Researcher: The target is beta-1,3-N-acetylglucosaminyltransferase manic fringe: MQCRLPRGLAGALLTLLCMGLLCLRYHLNLSPQRVQGTPELSQPNPGPPKLQLHDVFIAVKTTRAFHRLRLELLLDTWVSRTREQTFVFTDSPDKGLQERLGSHLVVTNCSAEHSHPALSCKMAAEFDTFLASGLRWFCHVDDDNYVNPRALLQLLRAFPLARDVYVGRPSLNRPIHASEPQPHNRTRLVQFWFATGGAGFCINRKLALKMAPWASGSRFMDTSALIRLPDDCTMGYIIECKLGGRLQPSPLFHSHLETLQLLRTAQLPEQVTLSYGVFEGKLNVIKLQGPFSPEEDPSRFRSLHCLLYPDTPWCPQLGAR

The starting binder is: DEVVGQFYVDGDKYKIIRTKDGKLKLKWNDDNEILDEDELRDSRSEFGDYVHLIESFVDYYAD

Backbone model:
Amino acid sequence: MQCRLPRGLAGALLTLLCMGLLCLRYHLNLSPQRVQGTPELSQPNPGPPKLQLHDVFIAVKTTRAFHRLRLELLLDTWVSRTREQTFVFTDSPDKGLQERLGSHLVVTNCSAEHSHPALSCKMAAEFDTFLASGLRWFCHVDDDNYVNPRALLQLLRAFPLARDVYVGRPSLNRPIHASEPQPHNRTRLVQFWFATGGAGFCINRKLALKMAPWASGSRFMDTSALIRLPDDCTMGYIIECKLGGRLQPSPLFHSHLETLQLLRTAQLPEQVTLSYGVFEGKLNVIKLQGPFSPEEDPSRFRSLHCLLYPDTPWCPQLGAR
Amino acid sequence: DEVVGQFYVDGDKYKIIRTKDGKLKLKWNDDNEILDEDELRDSRSEFGDYVHLIESFVDYYAD
């Protein structure tokens, strides 16, 4: 038994001396209840209900340069349908965003420190804010992603409650290798899959709690500095190398580094994330004809929003589309 | 110049290098270089299915 000192059985044993009240309530129920057939403690929790959107934490990573250029578009579109779930992580205060988002705008101090730990700082803040929220799912997206919350909820509901889940678009169709430091100034080659941050990815709370020894507090930045990898790679490293988990690939997540025009218009409502951006010198966007022109809506996100939510007040009133 | 990251794919070694003037280079197999962030972004098609990996590194270290 690991760490099974008598007081350390199961983690030094949740000692009754400190915060052992939880263990005491669990094991030393003084109620004369009939324990058998009713081993339920006095906690009437039959398990969580069917997953709802309010159980999901959505983190949007951005930076000052993109508050006007990218983030406002998201606030006008899909974030308007997910205000309670969406938190924006940025490196700069912004009065207009503060008025629109309130406590859901998280201004990090990350950009003030130019070092490897500081470079992973926004993801660390996302993870810590998620853990503190008590919510059941964490999803990360960039400021060029459109999230379809209905499709997201459908995907997440398909996973068994007992399963640790890490789901997204694999960056490659094969693992990468990295050098992991070892004692006595040695290294070893490790391999792992990771979901590309630019398409978004999700983890459930069950998995996130297991990640905490490498990801919570300053630990995520320490882990990122140790392995010398970007934040999305560091997520994959923790999950696959430290926890023995696996990335669950999903074809429903998309970045602007794919040929987005290959998605048929009829497929768009089923996608969990979509994207836009410049790729190979050209604007890479989804294929969607209207209702806005490409000049009016170069990202196609306003047009997509009207496809998904035709009752939106700023959408043109057109026949069936 | 400083190597800020490295990884292997299919036995090839890739290094991300920050130059003294703060720009990024990608170096693979010792002799192949892309000199800065704009060249990395303009050369994405040369990476084929590595493009998401390269983009992840460029975006991470450029910020």

Modeller: All structures and binding changes here are computed predictions, not laboratory measurements.

Researcher: In the binder's first strand, Y8 pairs its backbone with target H177 and rests against H177 and L189. Does Y to H at position 8 bind better or worse?

Modeller: Worse, by prediction, so the starting design remains our reference. The variant has no reliable pose. The smaller, more polar ring may cover that patch less well, at least in this design.

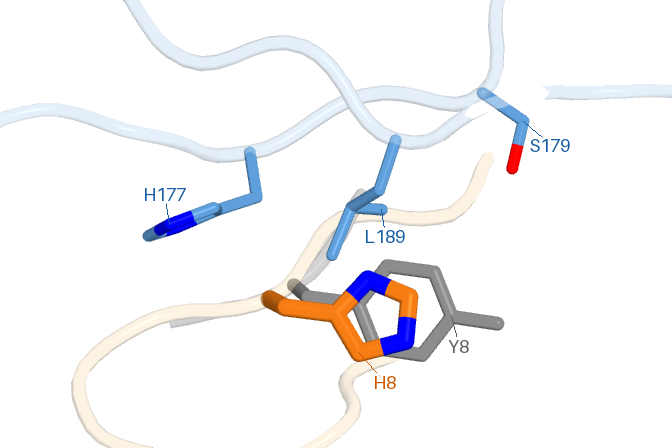
Y to H at position 8, with the old side chain gray, the new one orange, and target H177, S179 and L189 blue. The close-ups each come from a single predicted structure, whose polar contacts are dashed; the discussion ignores those that don't recur across predictions.

Researcher: Its neighbour F7 only grazes target H177. Is F to Y at position 7 favourable?

Modeller: No, it is predicted to be unfavourable, and its placement is uncertain. The added hydroxyl may be costly to bury against the target.

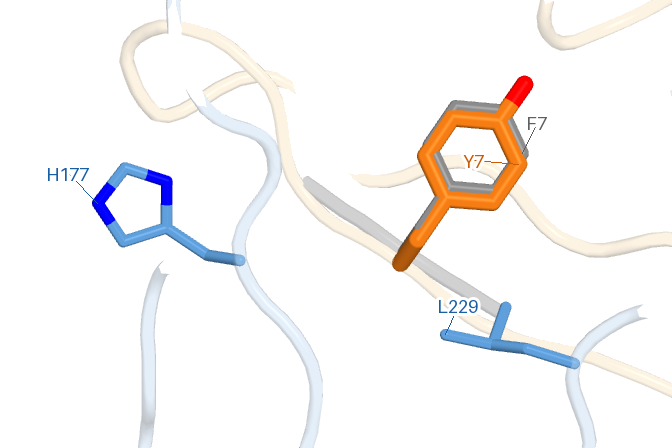
F to Y at position 7, with target H177 and L229.

Researcher: How does F to H at position 7, replacing that same ring, compare with the reference?

Modeller: It probably underperforms by a wide margin, again without a dependable pose. Both replacements are more polar than phenylalanine, suggesting that this position prefers a hydrophobic ring. F7 stays.

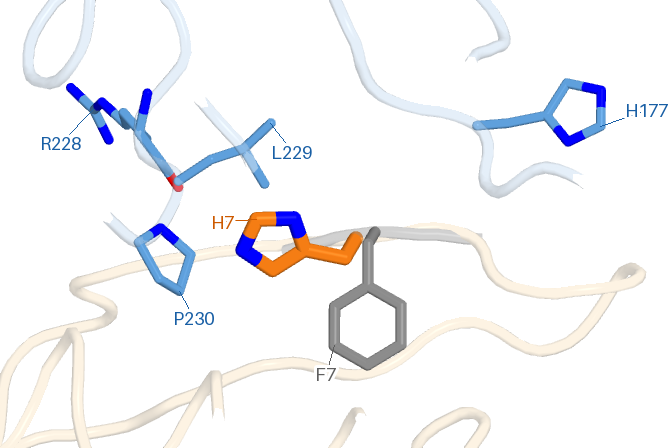
F to H at position 7, laid onto the earlier design's pose, with target H177, R228, L229 and P230.

Researcher: E55, in the binder's second helix, lies against target L257. Does E to W at position 55 raise, lower or preserve binding?

Modeller: It preserves predicted binding and is not kept. The tryptophan finds no lasting contact. The backbones of binder V4 and D63 gain hydrogen bonds to target H116 and H114, respectively, without evident benefit.

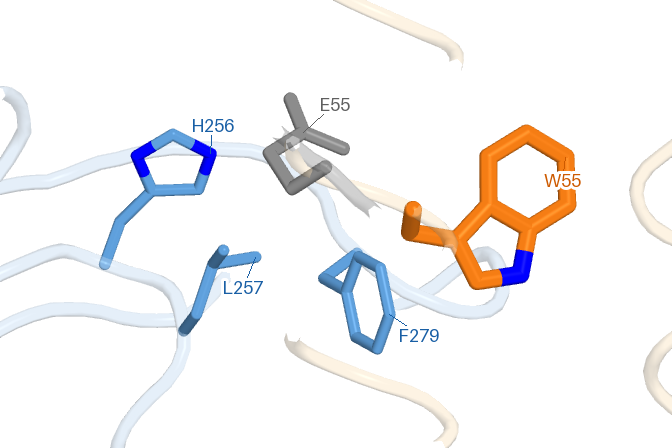
E to W at position 55, with target H256, L257 and F279.

Researcher: Binder V51 also leans on target L257. Is V to Y at position 51, together with E to I at position 55, better or worse?

Modeller: Far better in predicted binding, and this becomes the reference. Y51 settles against target F279 and E280, while I55 just brushes L257. The larger ring plausibly reaches a surface valine cannot, though this variant does not separate the two mutations.

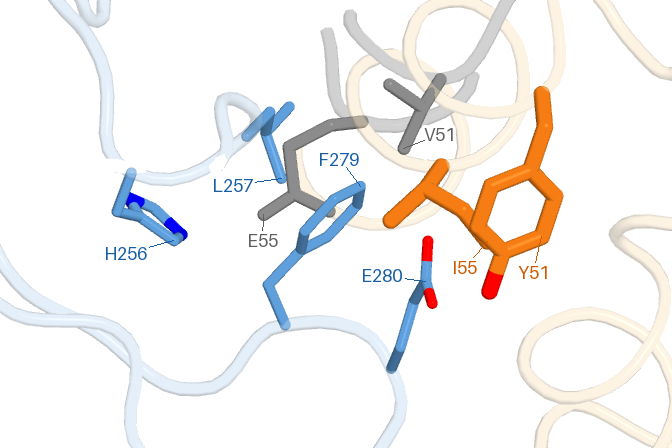
V to Y at position 51 and E to I at position 55, with target H256, L257, F279 and E280.

Researcher: G5, in the binder's first strand, hardly meets target R228. Is G to S at position 5 favourable?

Modeller: Yes, it is predicted to be favourable and is carried forward. S5 hydrogen-bonds to the backbone of R228. Binder V3 gains a backbone hydrogen bond to R228 as Q6 loses its own, and binder V9 meets target L172 and R174. Serine may help by adding a small polar group and making the strand less flexible.

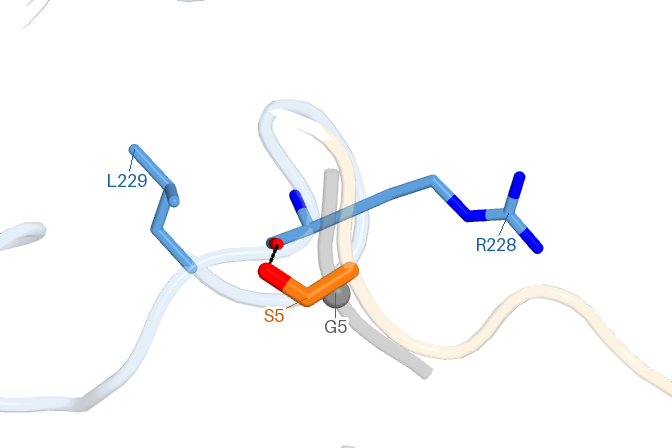
G to S at position 5, with target R228 and L229.

Researcher: S43, in the binder's first helix, has no persistent target contact. How does S to A at position 43 compare?

Modeller: It probably outperforms the reference, and replaces it. A43 makes no stable contact either. Binder I55 now lies against target F279, while V9 loses its packing with target L172 and R174, and D10 its packing with R174. These shifts don't clearly explain the gain; alanine may stabilize the helix.

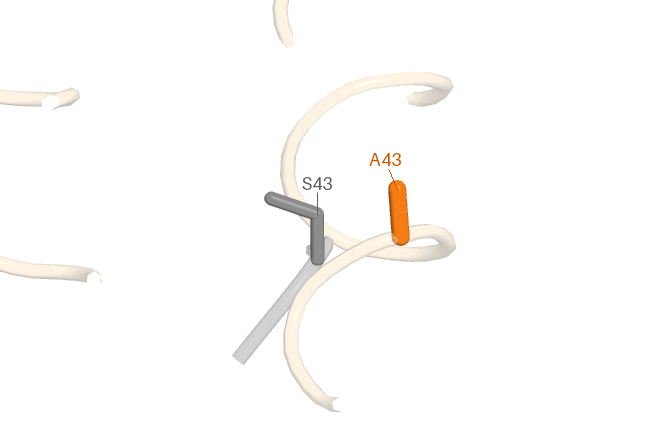
S to A at position 43, with no target residue near enough to draw.

Researcher: Binder V9 now skims target R174, and binder D42 has no regular target partner. What does V to I at position 9 with D to E at position 42 do to binding?

Modeller: The pair is expected to preserve it, and neither is kept. I9 still skims R174, E42 finds no partner, and binder D10 regains its packing with R174. Both mutations conserve the chemistry of peripheral positions, which may explain why little changes.

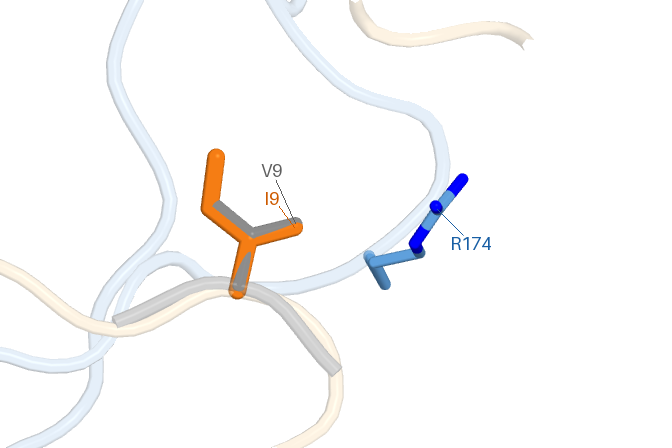
V to I at position 9, with target R174.

Researcher: Binder S5 bonds to target R228's backbone, and R44, in the first helix, forms a salt bridge with target E280. Is S to G at position 5 with R to L at position 44 better or worse?

Modeller: Far worse; modelled binding drops sharply. G5 scarcely reaches R228, although binder Q6 recovers contact there, and L44 lets go of E280. Binder H52 loses its hydrogen bond to target S171, and I55 its contact with F279. Since serine beats glycine in the earlier comparison, the reversal probably contributes, but the salt bridge's share is unknown. S5 and R44 stay.

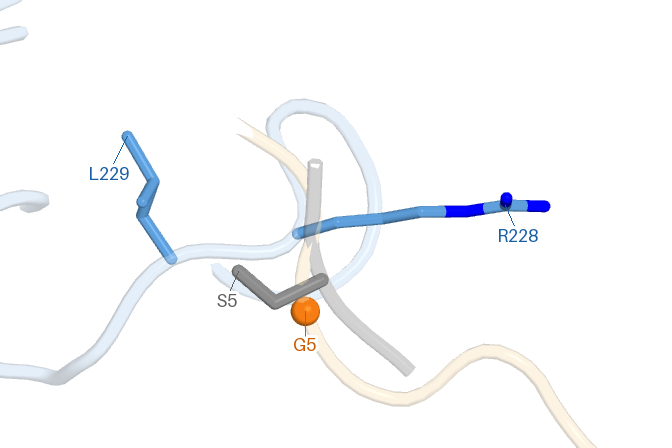
S to G at position 5, with target R228 and L229.

Researcher: Binder Y8 still sits against target H177 and L189, and the backbone of terminal D63 bonds to target H114. Is Y to H at position 8 with D to R at position 63 favourable?

Modeller: The prediction is neutral, and the reference stands. H8 keeps tyrosine's contacts, and R63 keeps the backbone bond, which needs no particular side chain. Histidine's earlier cost therefore seems to depend on context: either the improved interface tolerates it or R63 compensates.

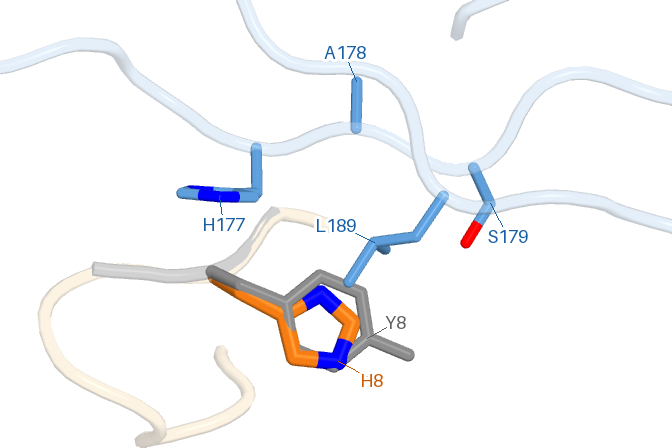
Y to H at position 8, with target H177, A178, S179 and L189.

Researcher: Binder loop residue D49 forms a salt bridge with target R174. Y60, in the second helix, nestles against target L119, P230 and D231, hydrogen-bonding to the backbones of L119 and D231. How does D to S at position 49 with Y to E at position 60 compare?

Modeller: It probably falls far below the reference and is dropped. No trustworthy pose emerges. Serine removes the charge facing R174, while glutamate replaces a broad ring with a negative charge near D231. Either or both could be responsible.

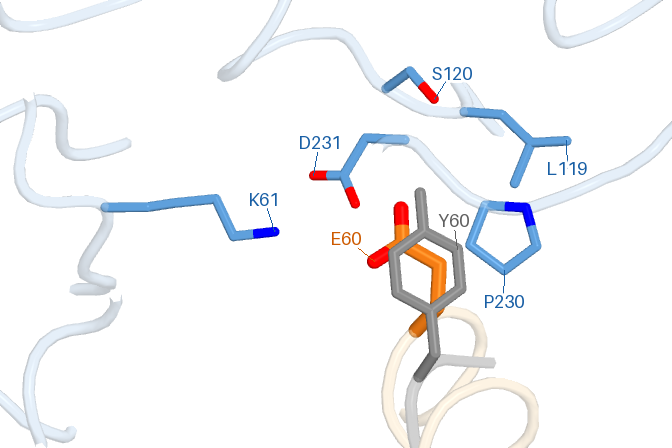
Y to E at position 60, with target K61, L119, S120, P230 and D231.

Researcher: Binder loop residue Y50 lightly touches target L172 and R174. Does Y to N at position 50 raise, lower or preserve binding?

Modeller: It lowers predicted binding, so Y50 stays. N50 hydrogen-bonds to R174, and binder V9 and D10 gain packing nearby. However, binder D49 loses its salt bridge, Y51 its contact with target E280, and H52 its bond to target S171. The tyrosine may hold the loop in a shape that supports those neighbours.

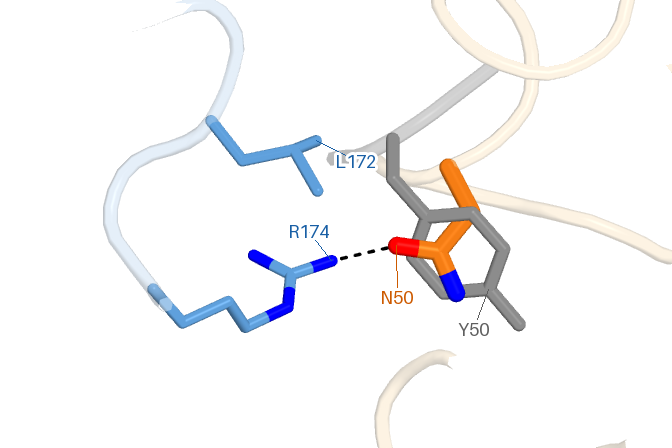
Y to N at position 50, with target L172 and R174.

Researcher: Back at binder V9, which grazes target R174, is V to I at position 9 alone better or worse?

Modeller: Neither; computed binding is about the same, and V9 stays. I9 also grazes R174, and binder D10 again gains packing there. The extra carbon apparently adds little.

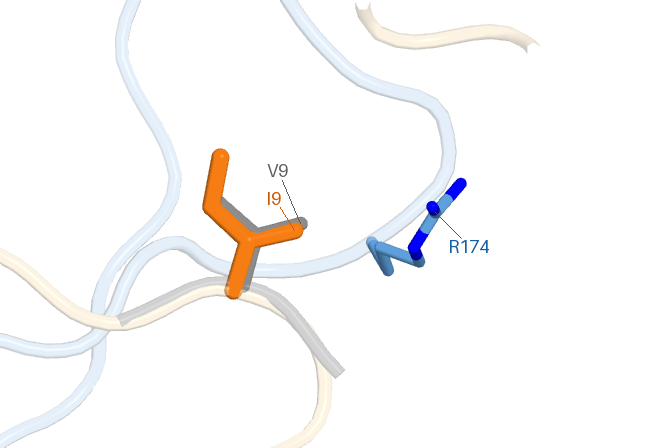
V to I at position 9, with target R174.

Researcher: Binder Y51 rests against target F279 and E280. Is Y to L at position 51 favourable?

Modeller: No, it is predicted to be unfavourable. L51 only brushes E280, and binder I55 loses F279, although V9 gains target L172. This single mutation supports a role for tyrosine itself, probably through its reach and flat aromatic face.

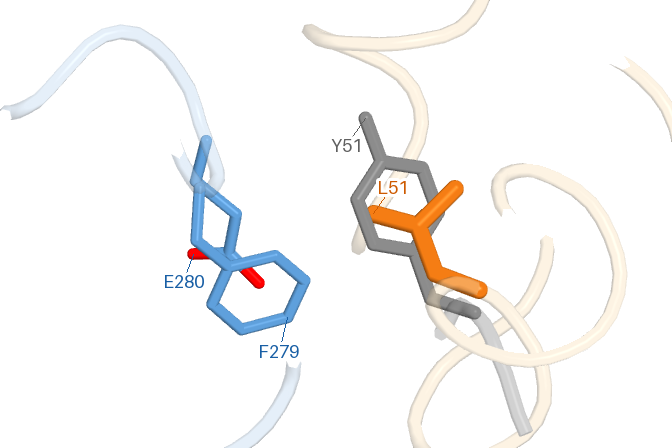
Y to L at position 51, with target F279 and E280.

Researcher: Which design is best overall?

Modeller: The one carrying G to S at position 5, S to A at position 43, V to Y at position 51 and E to I at position 55. It has a confidently modelled interface and is predicted to bind far better than the start.

Its sequence is: DEVVSQFYVDGDKYKIIRTKDGKLKLKWNDDNEILDEDELRDARSEFGDYYHLIISFVDYYAD

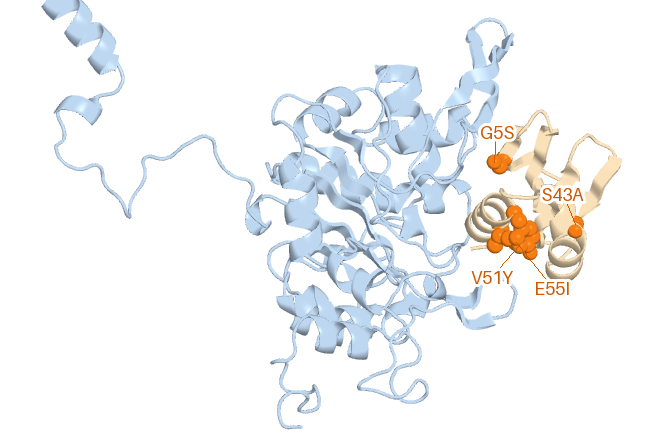
The final complex, with the target pale blue, the binder pale orange and the side chains that differ from the start as orange spheres.

Researcher: What does this target want from a binder?

Modeller: Along the binder's first strand, the predictions favor a small hydrogen-bonding residue at 5 for target R228, a nonpolar ring at 7 against I176 and L229, and backbone pairing from 8 to H177.

On the second helix, they favor aromatic and hydrophobic side chains. Binder Y51 and I55 cover target F279, L53 and F57 meet target F194, and Y60 and Y61 lie against target L119 and P230. Around these, acidic binder residues 10 and 49 pair with target R174, and basic 44 with target E280. Of these helix and salt-bridge contacts, only Y51's is tested alone.

The predictions also favor alanine at 43 and tyrosine at 50, despite their little direct contact. They disfavor polar rings at 7, leucine at 51, and the paired loss of S5 and R44 or of D49 and Y60. Extra bulk that finds no new partner, as with isoleucine at 9 or tryptophan at 55, brings no expected gain.